How do you cover a patch of protein where greasy side chains sit right beside charged ones? A binder has to shield tryptophan and valine from water while leaving the neighboring arginines and aspartates a partner or a path to solvent. That was the problem posed by our target, a rhodanese-like domain-containing protein from Actinomycetes. Every structure and binding effect you will meet here was computed rather than measured.

The target sequence was: MGDGVAPEELAAVQAGGALVVDIRPVEQRRREGELPGAVVVDRNVLEWRLDPTSPYRLPGADDAERRVVLVCNEGYGSSLAAHTLQQLGLVNATDLCGGYQAWLAVRG

The starting design, an 86-residue minibinder, was: MAKRKKRERKISEEALHRIKSRAFRRLADETGTGPYFQSPEVTEEFFSEVDEEIEELPDIDDPEQIKAAVKRVFEPFMRRLLRRLN

Predicted complex (target, then binder):
Amino acid sequence: MGDGVAPEELAAVQAGGALVVDIRPVEQRRREGELPGAVVVDRNVLEWRLDPTSPYRLPGADDAERRVVLVCNEGYGSSLAAHTLQQLGLVNATDLCGGYQAWLAVRG
Amino acid sequence: MAKRKKRERKISEEALHRIKSRAFRRLADETGTGPYFQSPEVTEEFFSEVDEEIEELPDIDDPEQIKAAVKRVFEPFMRRLLRRLN
């Protein structure tokens, strides 16, 4: 039903092979903590780094059907970014519901 | 000494990111500098400077002025970066 990944499900989704991408600015990551196992990508180059045809794509971004879970701070911007990636052919791009803050709340 | 308040934008955050990203990709492709921007820290530094330049534009919603701002920041930023790596 929901397009996003619930915070409680993130570890299992990652273990199942999803690429978890943290698009938070460095200030937020330094202040609030890192998300273990996530690849950090600046939001302004997100499409460039995840485009399967880009010579600068992330390792593992060559599979347009791989599940990608975007993480922003509170979940509002990441759903729009996921939609953009879907338009570029990453049909399984989605986001973390409630963002990093929601994940942090269930971890602690 | 006090920084000015951020101006209100009429274009969406997504539209702004699209304009900045397209301008950046063109410049990186034209100059072959993509490998330097695989670093999140370099990328974040660059776009922080771009955002400062955009706030000084006569029209912060004009795609052509935004593209020009990206271009204006790019070359001096690369010069400083390359000096640091030397």

Each trial mutated the best design so far, which we will call the parent.

## Trial 1: Two phenylalanines

We begin with F24->W and F47->Y. Binder F24, in helix 1, rested against target V45 and W48, while F47, in helix 3, lay against target N44 and V45.

Predicted binding was far weaker, and the variant could not be placed reliably. Perhaps these spots lacked room for larger, more polar rings, though either mutation could have been responsible.

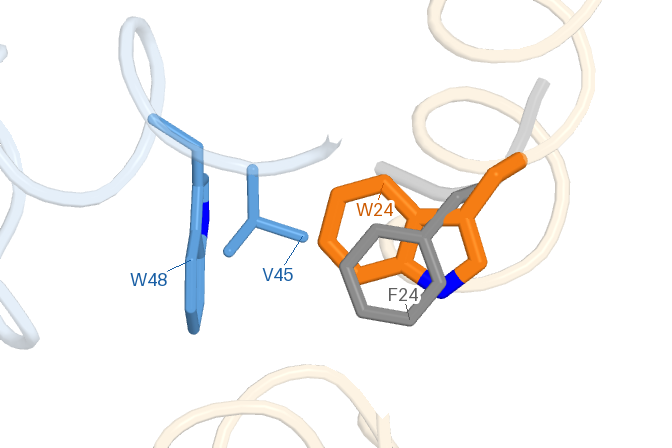
F24->W beside target V45 and W48, with the old side chain gray, the new one orange and target residues blue. These views use one predicted model apiece and draw its polar contacts as dashes; the text goes by what most predictions agree on, which may be fewer bonds.

## Trial 2: Rearranging charges

Next came E14->R, E44->D and F47->R. Binder E14, in helix 1, grazed target L80 and T84. E44, in helix 3, formed a salt bridge with target R29 and touched V26 and the like-charged D42. F47 covered target N44 and V45.

This design ranked far lower, with no dependable pose. Putting a charge against valine was one plausible cost among several.

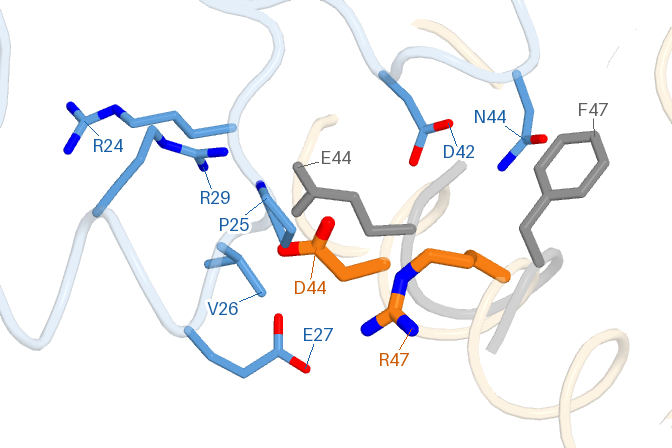
E44->D and F47->R, overlaid on the parent's pose, near target V26, R29, D42 and N44.

## Trial 3: Three charged residues

This trial combined R25->K, E41->F and E44->V. Binder R25, in helix 1, leaned on target W48; in helix 3, E41 had no steady partner and E44 paired with target R29.

The variant came out behind in the prediction. Its placement was too uncertain for contacts to tell us why.

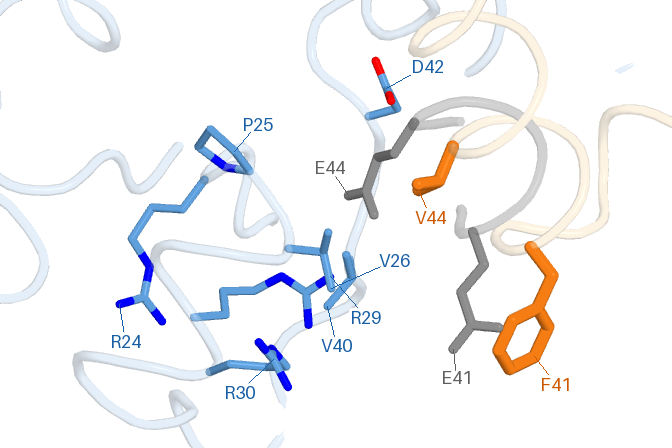
E44->V and E41->F near target V26, R29, R30 and D42.

## Trial 4: Polar side chains

Now consider K20->T, S21->N and T43->Y. In helix 1, binder K20 brushed target N44 and S21 hydrogen-bonded to that residue's backbone. T43, in helix 3, sat against target D42 and V45.

The predicted loss was large, and no trustworthy pose emerged. Tyrosine may have crowded the space that threonine occupied, but it was never tested alone.

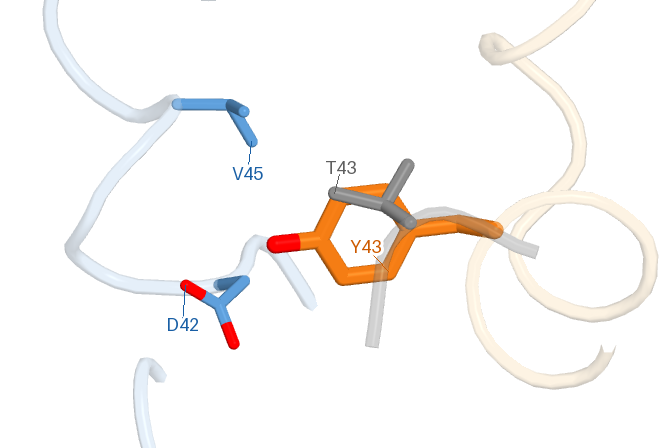
T43->Y beside target D42 and V45.

## Trial 5: A shorter acid

E14->D trimmed one carbon from the binder side chain that skimmed target L80 and T84.

The ranking hardly moved. D14 formed a salt bridge with target R43, but exposed ion pairs compete with water, which may be why it added little.

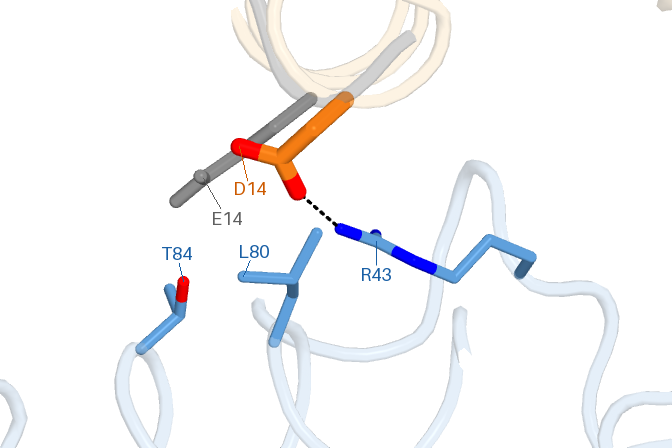
E14->D near target R43, L80 and T84.

## Trial 6: An amide and two acids

Here the mutations were Q38->N, E41->M and E44->A. Binder Q38, in helix 2, lay against target R49 and hydrogen-bonded to it through its own backbone. E41 was unengaged, and E44 bridged to target R29.

Predicted binding stayed about level. N38 hydrogen-bonded to target R49, M41 and A44 made only glancing contacts, and binder A28 reached target W48. The salt bridge went, as did two hydrogen bonds to target N44. Less repulsion from target D42 may have offset those losses.

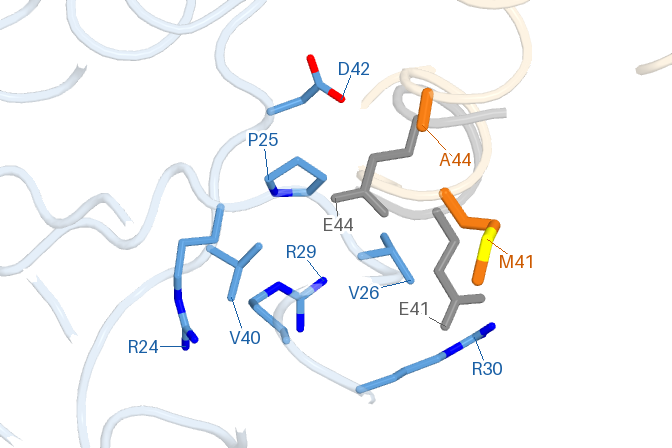
E44->A and E41->M near target V26, R29, R30 and D42.

## Trial 7: Around the target's tryptophan

R25->L came with G34->A. Binder R25 rested on target W48, while G34, in helix 2, scarcely reached target W48 and Y56.

The result was a near tie in the prediction. L25 kept the tryptophan contact and A34 settled against both rings. A hydrogen bond to target D42 appeared and one to N44 disappeared, so the changes may have balanced out.

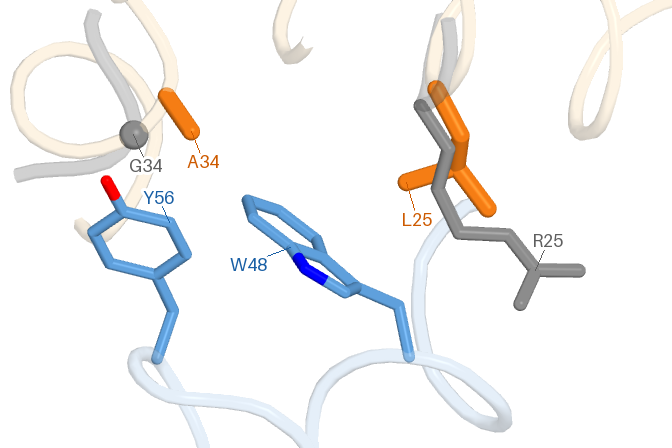
R25->L and G34->A beside target W48 and Y56.

## Trial 8: Amide to acid

What about Q38->E, at the binder residue lying along target R49?

It ranked about the same, leaving the starting design as the parent. E38 kept the packing and backbone hydrogen bond without adding a salt bridge, suggesting that charge mattered little here.

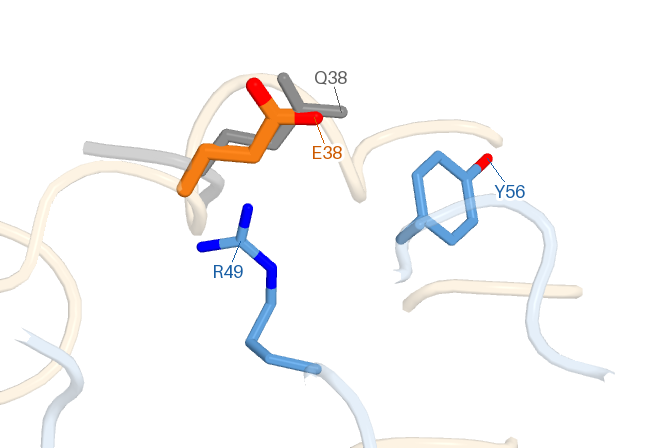
Q38->E beside target R49 and Y56.

## Trial 9: Two alanines

This trial paired T43->A with L57->A. Binder T43 touched target D42 and V45, whereas L57 sat in a loop without steady target contact.

The pair came out ahead in the prediction and became the parent. A43 retained both contacts, although binder H17 and S21 lost their hydrogen bonds to target N44. A smaller side chain may have let helix 3 sit more comfortably, but we cannot separate that from the loop mutation.

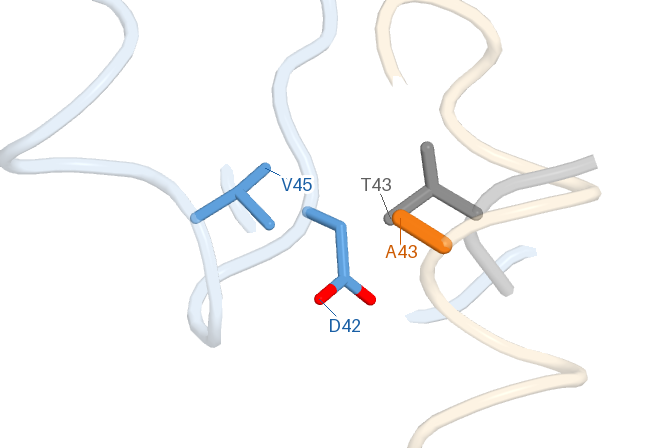
T43->A beside target D42 and V45.

## Trial 10: Proline in helix 2

Q38->P replaced the binder glutamine whose backbone still hydrogen-bonded to target R49.

Predicted binding became much weaker, with no reliable pose. Proline restricts the backbone and lacks an amide hydrogen, so it probably distorted this stretch of helix.

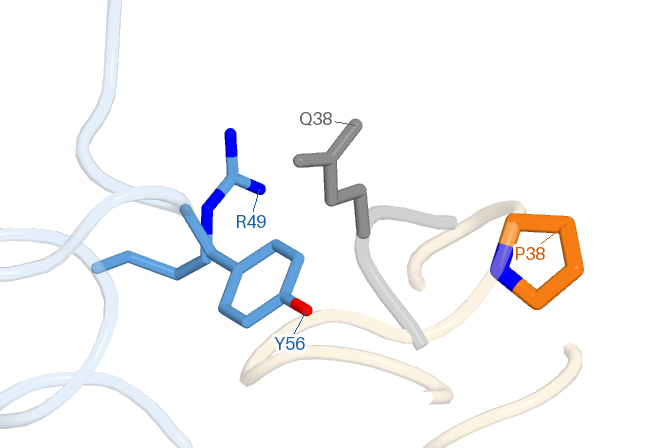
Q38->P, overlaid on the parent's pose, near target R49 and Y56.

## Trial 11: Histidine and glutamate

Then came H17->Q and E44->T. In this parent, binder H17, in helix 1, hydrogen-bonded to target R43 and E47 and also touched N44. Binder E44 lay against target P25 and V26, bonding to the latter's backbone.

The design ranked lower. Q17 and binder S21 hydrogen-bonded to target N44, and T44 to target D42, but the earlier bonds were gone. The new bonds may have been poor compensation for losing those and the histidine ring.

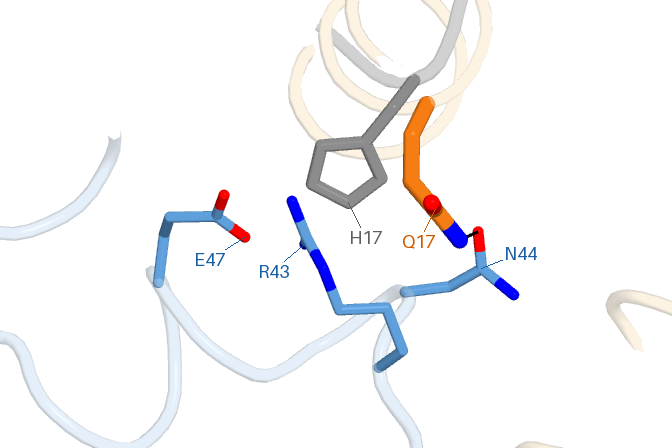
H17->Q near target R43, N44 and E47.

## Trial 12: Across three helices

Take K20->S, Q38->L and A43->V together. Binder K20 grazed target N44, Q38 held target R49, and A43 fitted against target D42 and V45.

This was a predicted loss. S20 and V43 kept their predecessors' contacts, but L38 left target R49 for Y56, and binder H17 traded its bonds to target R43 and E47 for one to N44. Losing the arginine contacts or adding bulk at binder position 43 could explain it.

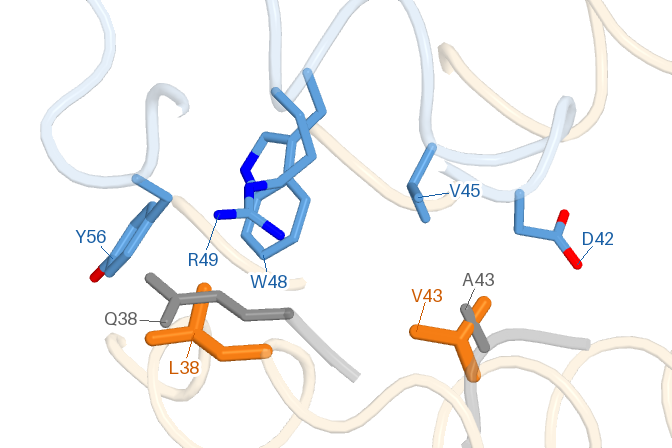
Q38->L and A43->V near target D42, V45, R49 and Y56.

## Trial 13: A ring and two charges

The mutations were H17->Y, E30->R and P35->E. Binder H17 engaged target R43, N44 and E47; E30, also in helix 1, had no steady partner; and P35, in helix 2, touched target Y56.

Predicted binding was stronger, and all three were carried forward. Y17 lay against target R43 and N44 without histidine's hydrogen bonds, binder R30 stayed unengaged, and E35 only skimmed target Y56. A broad aromatic face may suit those flat arginine and amide groups, though the contacts did not clearly explain the gain.

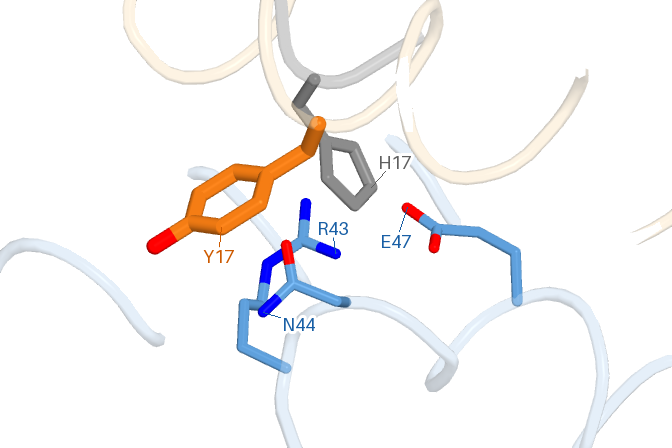
H17->Y near target R43, N44 and E47.

## Trial 14: Facing a strand

P40->V changed a residue in the binder's helix 3 that touched the target's own V40, in a strand.

The variant ranked higher and took over as parent. The new valine reached both target V40 and V41. Binder E44 left target P25 and regained its salt bridge with R29, while binder A43 lost contact with target D42. Wider nonpolar contact and a small shift of the helix were likely contributors.

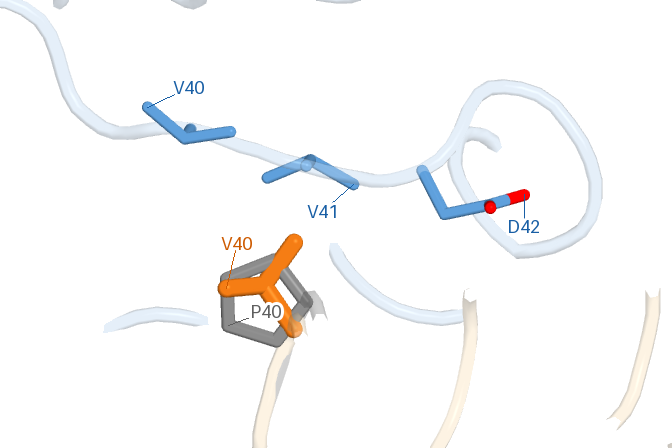
Binder P40->V beside target V40, V41 and D42.

## Trial 15: Arginine to glutamine

R18->Q altered a helix 1 residue of the binder that had no lasting contact with the target.

The prediction was essentially unchanged, so the parent stayed. Q18 hydrogen-bonded to target E47, perhaps merely replacing a bond to water.

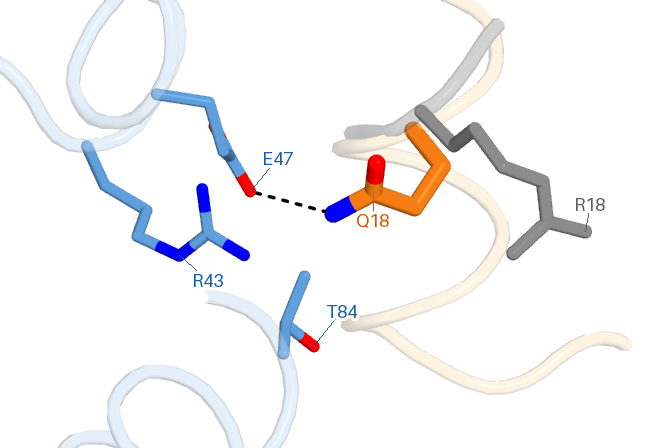
R18->Q near target R43, E47 and T84.

## Trial 16: Two nonpolar replacements

E14->I was paired with Y17->M. Binder E14 now formed a salt bridge with target R43 and touched L80, while Y17 covered target R43 and N44.

The variant fell far behind in the prediction. I14 still touched target L80, and M17 target N44, but neither engaged R43. Abandoning that arginine from both positions was the likely cost.

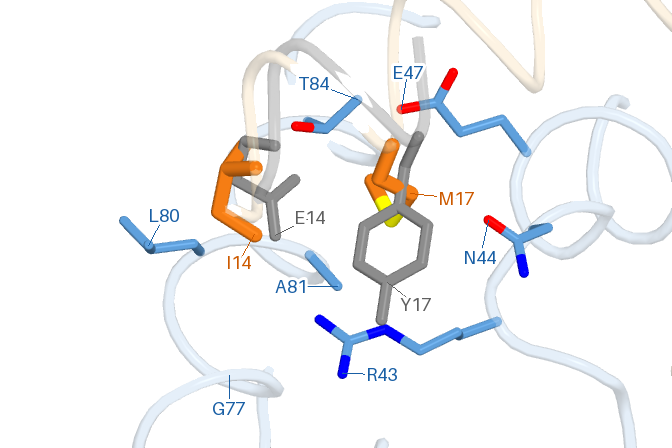
E14->I and Y17->M near target R43, N44 and L80.

## What the target wanted

The best design came from trial 14 and ranked far higher than the start. It carried H17->Y, E30->R, P35->E, P40->V, T43->A and L57->A.

Its sequence was: MAKRKKRERKISEEALYRIKSRAFRRLADRTGTGEYFQSVEVAEEFFSEVDEEIEEAPDIDDPEQIKAAVKRVFEPFMRRLLRRLN

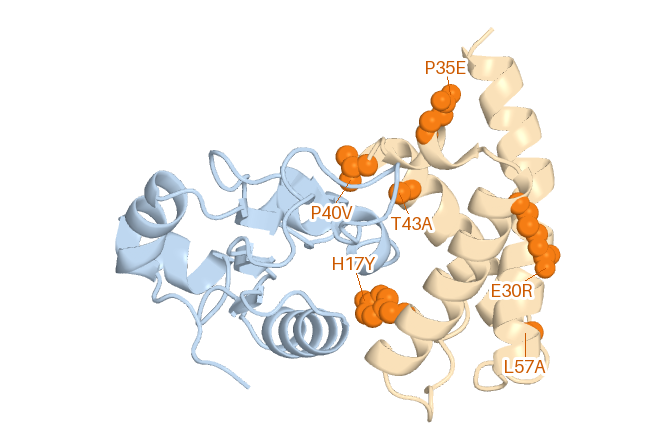
The final complex, with the target pale blue, the binder pale orange and side chains that differ from the start as orange spheres.

So what did the predictions favor? At the center, binder F24, F37 and F47 covered target V45 and W48, with binder R25 reaching target W48 and D51. Target R43 was best met by an acid at binder position 14 and, apparently, a ring at 17. Binder K20 and S21 supplied hydrogen bonds to target N44, and position 38 tolerated polar residues that kept a bond to target R49.

In the binder's helix 3, the predictions favored valine at 40, the only gain traced to a single mutation, and probably a small residue at 43. Glutamate at 44 paired with target R29, although one combination did as well without it. The things to avoid were proline at 38 and, judging from combined mutations, bulk at 43, larger or charged replacements for the central phenylalanines, and the loss of partners for target R43.